Supplementary note: single-residue edits in a nanobody modelled against an IclR family transcriptional regulator

The target was an IclR family transcriptional regulator from Actinomycetes; the chain modelled may be only one domain of it. Proteins of this family are bacterial transcription factors that typically pair a DNA-binding domain with a ligand-sensing domain. The binder was a nanobody of 122 residues. All structures and binding effects described here were computed, not measured. Residues are numbered sequentially along each chain, not by an antibody scheme.

Target sequence: MHFARRDDAYVLYLASREARDTVRVVSRVGRRLPAHLTALGQALLAELTTAEVDAILPAELTALTPHTVTDRTALHAELARTRDRGWALEREQGTPGVSCLSAPVHYRIPATDAISCSMPVASASEQEVARVAKAVVSHTTALASTLRRHGIR

Starting nanobody: QVQLQESGGGLVQAGGSLRLSCAASGSISSNNMMGWYRQAPGKEREFVATILTGGTTAYADSVKGRFTISRDNAKNTVYLQMNSLKPEDTAVYYCAVIDLDPLTNEPIGLYWGQGTQVTVSS

Folding the sequences together gives this model.
């Protein structure tokens, strides 16, 4: 799992936990990645209005893979789906063969921090996505509640 | 990197007591939260208790009055004294550290232990 913060059009990877279920992606701690192509970034951009997202993102969106969503209309459709379900899912948009799922940590409104989980795209069935989504949302909910109980905002 | 080592789990009869310990090693700031979360089979992970470096505590309603969290800042170790245990306390208990920026008080790290089993028989 990764813990990250949005800074304008980028996410900054702050921490990772190597789970007993091994994440096959190299640690991204200390990296800055474009928000639009990461599940972390999509979860946090979905906290904003369409106008706020458009003010933050560059006119041309970087593609890292053939699957990266670079069309602004398609991105906003994905962010709308993210808002509706409460978590972001991206498939191979940043790294071939890797799918990521992320949810925001609501100790701030709008959230600036998120947690993500990576999985092989080949393992990202509807059932596995649902299982991972529940786990990620459980972690973000627990963290947010703890931070709010101690007055951190 | 932060490594967490939990101990003190086990099997106990209802009404009994256990004391969990978790030692954190590695680089954490002087401003952090240490705490315990638990997960029963088929259930979501739930908050149990946390303690700040300064000693401020928070507890889940289900454990207030029965569980006491404490810490030794010199050893970076958190403890959970669990008294009056009930069968519904049966779970895997996870140690957690939430590292905080000393200047901004923002979370900058989240670390989990591997968990220790607590089983309360009726």
């Amino acid at each position: 799992m990764h813990f990250a913060r949005r800074d304008d059009a980028y996410v900054l990877y702050l921490a990772s936990r190597e789970a007993r279920d091994t994440v096959r992606v190299v640690s991204r701690v200390g990296r800055r990645l474009p928000a639009h192509l990461t599940a972390l970034g999509q979860a946090l951009l979905a906290e904003l209005t369409t106008a706020e997202v458009d003010a933050i993102l560059p006119a041309e969106l970087t593609a890292l893979t053939p699957h990266t969503v670079t069309d602004r209309t398609a991105l906003h459709a994905e962010l709308a789906r993210t808002r509706d379900r409460g978590w972001a899912l991206e498939r191979e948009q940043g790294t071939p063969g890797v799918s990521c799922l992320s949810a925001p940590v609501h100790y701030r409104i709008p959230a600036t921090d998120a947690i993500s989980c990576s999985m092989p795209v080949a393992s990202a069935s509807e059932q596995e996505v649902a299982r991972v989504a529940k786990a990620v949302v459980s972690h973000t909910t627990a963290l947010a509640s703890t931070l709010r109980r101690h007055g951190i905002r | 990197q932060v490594q967490l080592q939990e101990s003190g789990g086990g099997l106990v009869q209802a009404g009994g007591s256990l004391r969990l310990s978790c030692a954190a090693s590695g680089s954490i700031s002087s401003n952090n939260m240490m705490g315990w979360y638990r997960q029963a089979p088929g259930k979501e992970r739930e908050f149990v208790a946390t303690i700040l470096t300064g000693g401020t505590t928070a507890y889940a309603d289900s454990v207030k009055g029965r569980f006491t969290i404490s810490r030794d800042n010199a050893k970076n170790t958190v403890y959970l004294q669990m008294n009056s245990l009930k069968p519904e306390d049966t779970a895997v208990y996870y140690c957690a550290v939430i590292d905080l920026d000393p200047l901004t008080n923002e979370p900058i790290g989240l670390y989990w232990g591997q968990g220790t089993q607590v089983t309360v028989s009726s």

In the starting model, the nanobody sat across a helical face of the target and reached a neighbouring group of strands and loops with its CDR3. Its framework and CDR2 covered the helices: Tyr37 rested on target Ala142 and hydrogen-bonded to target Thr146, Phe47 and Ala58 covered target Arg149, and Thr50 touched target Thr146 while hydrogen-bonding to target His150. Met33, in CDR1, lay among target Leu147, His150 and Ile152. In CDR3, Ile98 and Leu110 met target Leu143, Pro107 sat among target Phe3, Tyr107 and Leu147, and Glu106 formed salt bridges with target Arg5 and Arg108. Each candidate below carried one edit and was compared with the parent, meaning the best design so far.

The first candidate carried p.Gly109Ser, in CDR3. It was predicted to hurt binding to the target badly, and the starting design remained the parent. Gly109 had made only slight contact with target Ala15, and with serine the model no longer placed the nanobody reliably. The added side chain may have been poorly tolerated in this tight stretch of the loop, though without a dependable model that is only an inference.

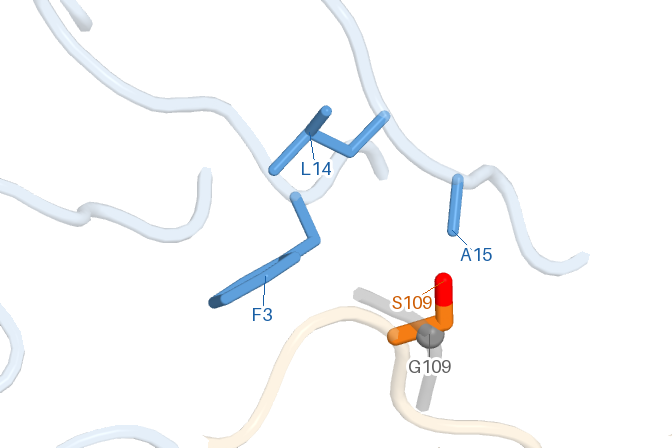
Binder edit p.Gly109Ser laid onto the earlier design's pose, with the old side chain in gray, the new one in orange and target residues Phe3, Leu14 and Ala15 in blue. Throughout, dashed lines are the polar contacts of just the one model drawn; only those that persist from model to model count as bonds in the text.

The interface with the target after p.Leu110Thr, one position along in CDR3, was modelled as far less stable, so the parent was unchanged. Leu110 had rested against target Leu143, a greasy contact. Threonine is smaller and more polar, which plausibly suited that neighbour less well, and again no trustworthy placement emerged.

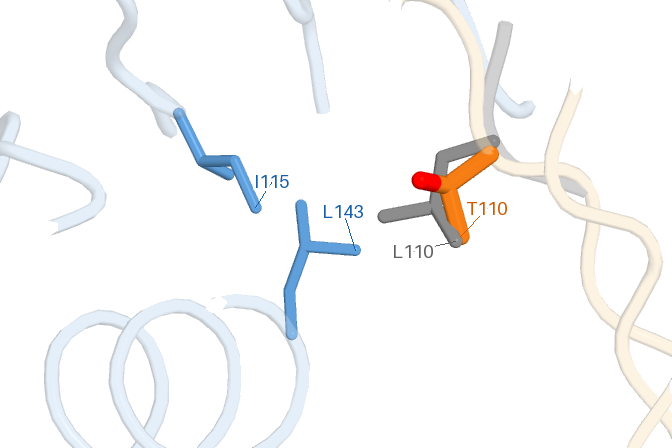
Binder edit p.Leu110Thr laid onto the earlier design's pose, with target residues Ile115 and Leu143.

Predicted binding affinity following p.Glu106Arg, also in CDR3, turned out higher, and this candidate became the parent. The edit reversed a charge. Glu106 had bridged target Arg5 and Arg108; Arg106 still lay against both, now as a like charge, but formed a salt bridge with target Asp113 and hydrogen bonds to target Tyr107 and Thr112. The new polar partners probably outweighed the repulsion.

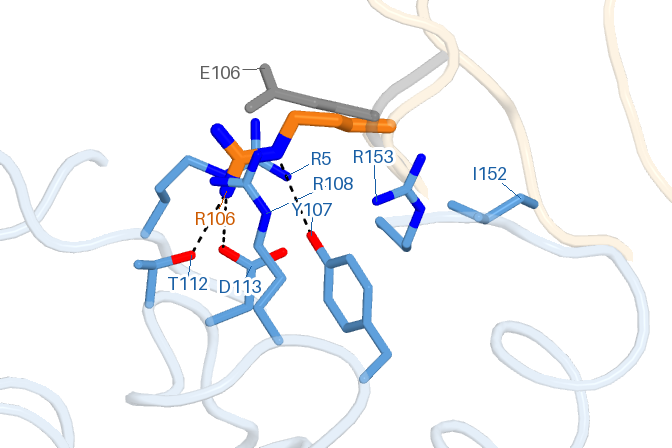
Binder edit p.Glu106Arg, with target residues Arg5, Tyr107, Arg108, Thr112, Asp113, Ile152 and Arg153.

Swapped into this new parent, p.Leu110Tyr was predicted to impair binding to the target severely, and it was not kept. The larger aromatic ring touched target Phe3 and Ile115 as well as Leu143. Nearby, Tyr111 came to rest on target Ala15 and the backbone of Trp112 hydrogen-bonded to target Arg17, but the backbone hydrogen bond from Tyr59 to target Arg149 was lost. The bulk of tyrosine may have disturbed the fit, since the added contacts brought no predicted benefit.

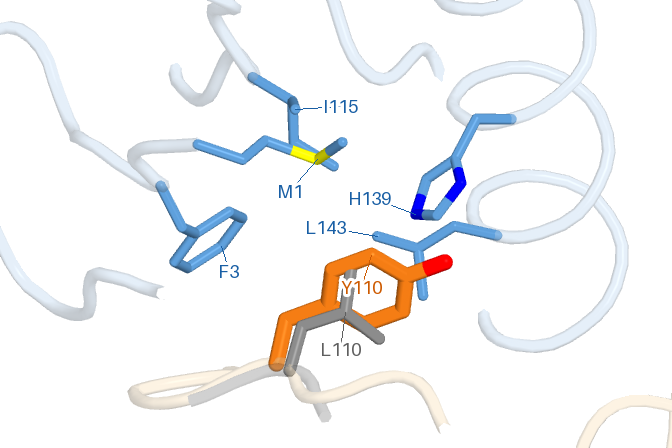
Binder edit p.Leu110Tyr, with target residues Met1, Phe3, Ile115, His139 and Leu143.

By the model's account, p.Pro107Thr appeared to compromise binding heavily, and the parent stood. Pro107, in CDR3, had nestled among target Phe3, Tyr107 and Leu147, and its backbone had hydrogen-bonded to target Arg5. With threonine, the nanobody could not be placed with any assurance. Swapping a nonpolar ring for a smaller-surfaced polar side chain may have weakened this largely greasy contact.

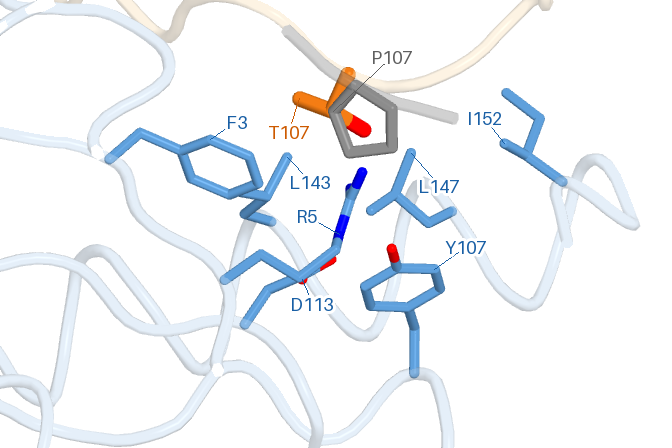
Binder edit p.Pro107Thr, with target residues Phe3, Arg5, Tyr107, Asp113, Leu143, Leu147 and Ile152.

With p.Thr50Ile, in CDR2, predicted binding weakened greatly, and the edit was dropped. Thr50 had touched target Thr146 and hydrogen-bonded to target His150. Isoleucine lay against both residues but could not supply the hydrogen bond through its side chain, a likely cost. Fresh contacts elsewhere, from Leu110 to target Ile115 and from Tyr111 to target Ala15, evidently did not compensate.

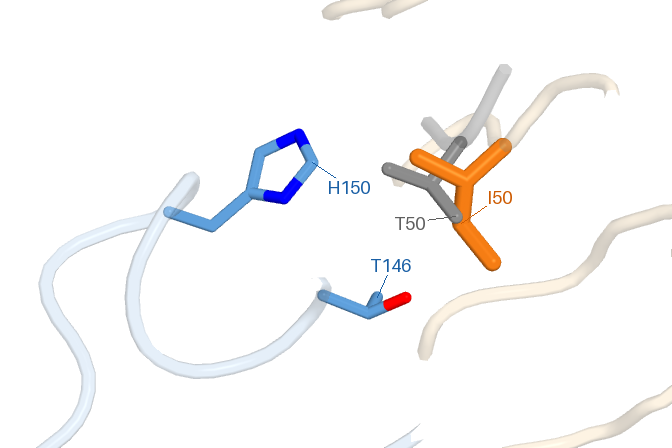
Binder edit p.Thr50Ile, with target residues Thr146 and His150.

The next candidate returned to CDR3 with p.Pro107Ile. It was predicted to hurt binding to the target, though less drastically than threonine had at this position, and the parent was retained. Isoleucine kept every contact proline had made and added a backbone hydrogen bond to target Tyr107. Met33, Glu44 and Thr104 also gained contacts with target Thr146, Lys134 and Arg108 respectively. The contacts therefore do not explain the loss.

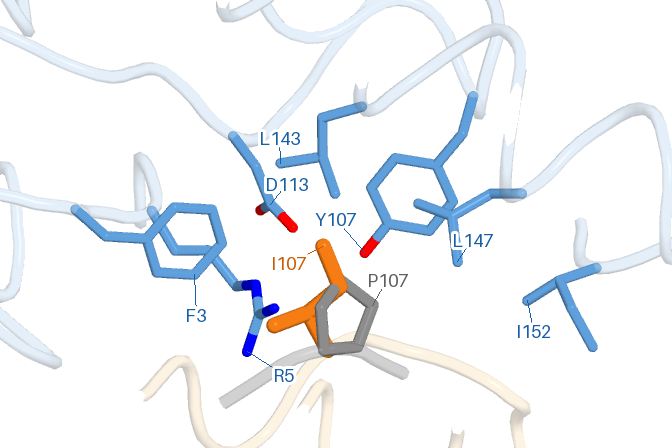
Binder edit p.Pro107Ile, with target residues Phe3, Arg5, Tyr107, Asp113, Leu143, Leu147 and Ile152.

The interface with the target after p.Leu110Ile was modelled as less stable, and the parent did not change. Isoleucine, as greasy as leucine and similar in size, still rested on target Leu143, while Met33 gained a contact with target Thr146. Nothing in these contacts accounts for the decline; the different branching of the side chain is one possible factor.

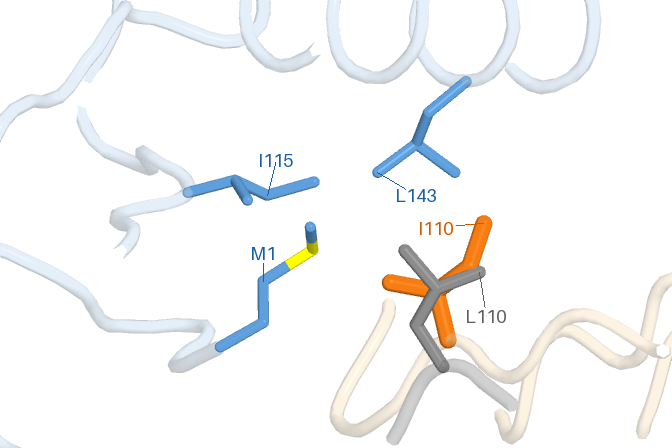
Binder edit p.Leu110Ile, with target residues Met1, Ile115 and Leu143.

Predicted binding affinity following p.Met33Leu, in CDR1, turned out higher, and the edited design became the parent, now carrying Arg106 and Leu33. In the previous parent Met33 had lain against target His150, and Leu33 did the same. The contacts do not show where the gain came from, although leucine's less flexible side chain may have helped.

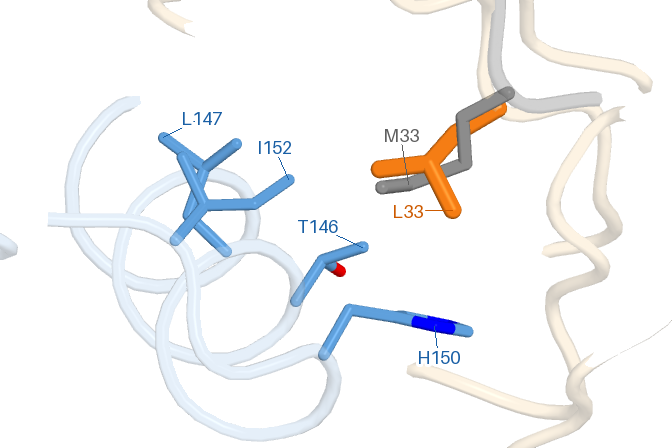
Binder edit p.Met33Leu, with target residues Thr146, Leu147, His150 and Ile152.

Swapped into the current parent, the p.Thr57Lys edit was not predicted to alter binding to the target appreciably, and it was not carried forward. Thr57, in CDR2, had only grazed target His150, and lysine did no more. A side chain at the margin of the interface would be expected to matter little.

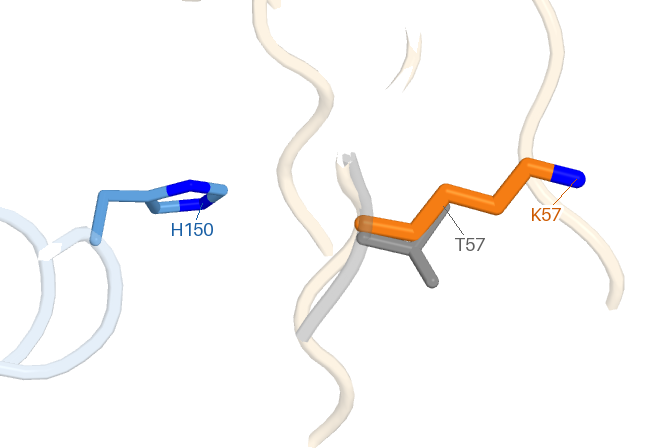
Binder edit p.Thr57Lys, with target residue His150.

By the model's account, p.Arg106Glu appeared to compromise binding, and the parent was kept. This edit restored the original residue at position 106, now beside Leu33. Glu106 regained its salt bridges with target Arg5 and Arg108 but gave up the one with target Asp113, along with the hydrogen bonds to target Tyr107 and Thr112. Those polar links again seemed worth more than the charge match with the two arginines.

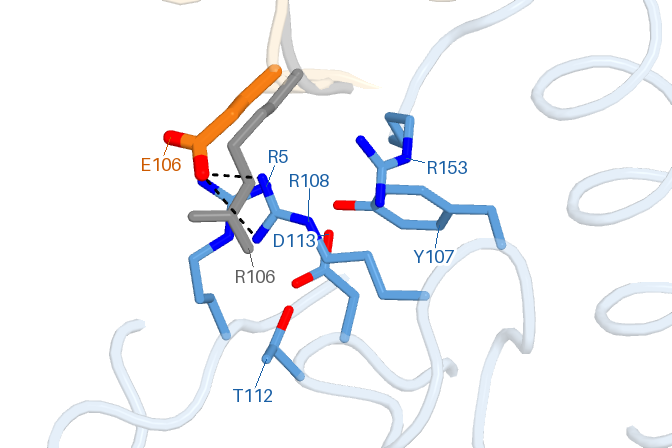
Binder edit p.Arg106Glu, with target residues Arg5, Tyr107, Arg108, Thr112, Asp113 and Arg153.

With p.Thr56Ser, in CDR2, predicted binding held about steady, and the parent was unchanged. Both side chains are small and carry a hydroxyl, and both only brushed target His150, so little difference would be expected.

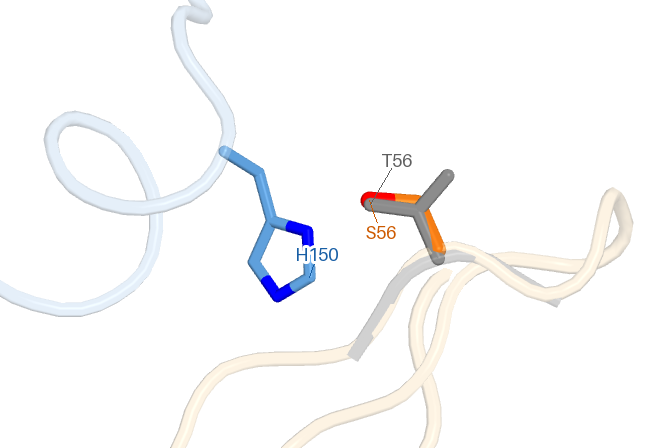
Binder edit p.Thr56Ser, with target residue His150.

Another candidate tested p.Thr57Tyr. It was predicted to leave binding to the target about as it was, and it was not adopted. Even a large aromatic side chain made no more than marginal contact with target His150, in keeping with the result for lysine at the same position.

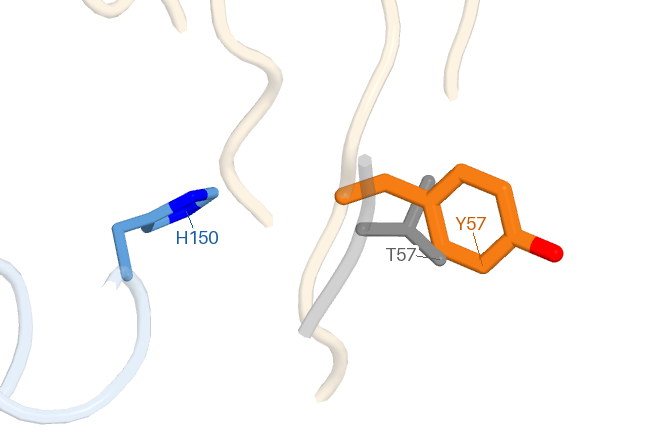
Binder edit p.Thr57Tyr, with target residue His150.

The interface with the target after p.Arg106Lys was modelled as less stable, leaving the parent in place. Lysine kept the positive charge and still lay against target Arg5, with target Arg108 close by as a like charge. It made neither the salt bridge with target Asp113 nor the hydrogen bonds to target Tyr107 and Thr112, so positive charge alone was probably not enough.

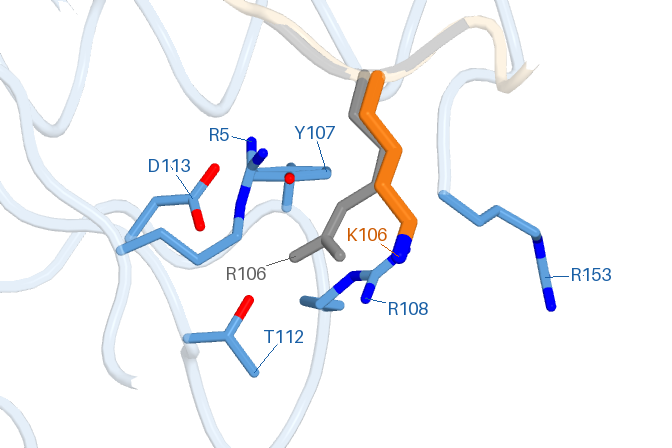
Binder edit p.Arg106Lys, with target residues Arg5, Tyr107, Arg108, Thr112, Asp113 and Arg153.

Predicted binding affinity following p.Leu110Pro turned out higher, and the edit was carried forward. Leu110 had rested on target Ile115 and Leu143; Pro110 kept Leu143 and exchanged Ile115 for target Phe3, while Tyr111 settled on target Ala15. Tyrosine at position 110 had gained the same Phe3 and Ala15 contacts yet fared far worse, so contacts alone do not explain the gain. Proline's compact, rigid ring may have suited the loop.

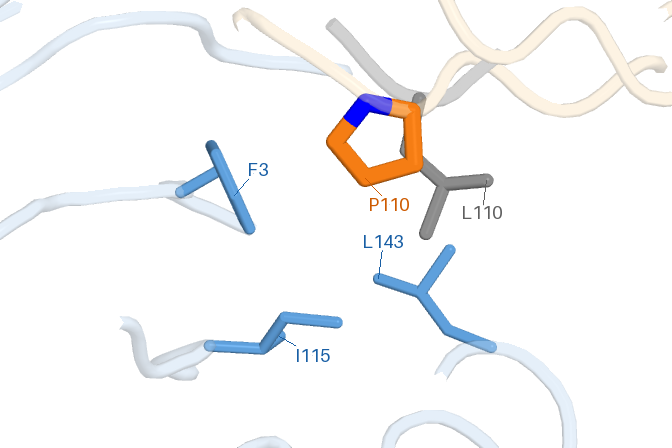
Binder edit p.Leu110Pro, with target residues Phe3, Ile115 and Leu143.

That candidate was the best design overall. It combined p.Glu106Arg, p.Met33Leu and p.Leu110Pro, and its predicted binding was far better than that of the starting nanobody.

Best design: QVQLQESGGGLVQAGGSLRLSCAASGSISSNNLMGWYRQAPGKEREFVATILTGGTTAYADSVKGRFTISRDNAKNTVYLQMNSLKPEDTAVYYCAVIDLDPLTNRPIGPYWGQGTQVTVSS

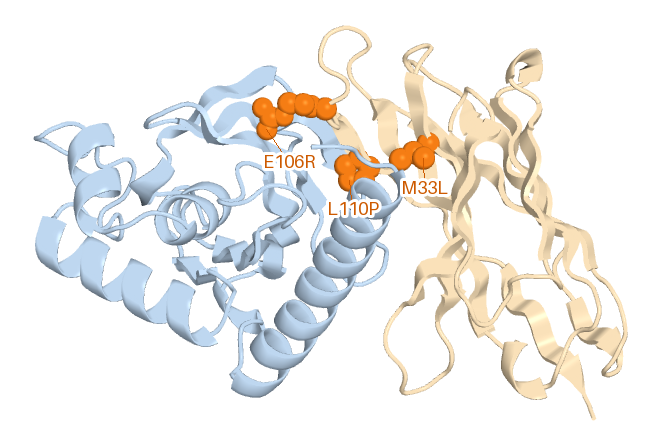
The whole final complex, with the target in pale blue, the binder in pale orange and the side chains that differ from the start shown as orange spheres.

Taken together, the predictions favor a binder that lies on the target's helices and sends CDR3 to the neighbouring strands and loops. Position 106 calls for arginine, which can pair with target Asp113 despite the nearby Arg5 and Arg108; glutamate was predicted to be worse in two backgrounds, and lysine was worse too. Position 110, facing target Leu143, favors proline over leucine, while isoleucine, threonine and tyrosine all fell short of leucine, the last two by a wide margin. Proline at 107 and glycine at 109 are best left alone, judging by the few replacements tried. In CDR2, position 50 favors threonine, whose hydrogen bond to target His150 isoleucine cannot replace. Position 33 favors leucine over methionine, for reasons the contacts leave open. Positions 56 and 57 tolerated the changes tried and offer little leverage. Tyr37, Arg45, Phe47 and Ala58 also line the modelled interface but were never varied, so their importance remains untested. The main things to avoid are losing the polar links at 50 and 106, and assuming that extra contacts in CDR3 mean stronger predicted binding.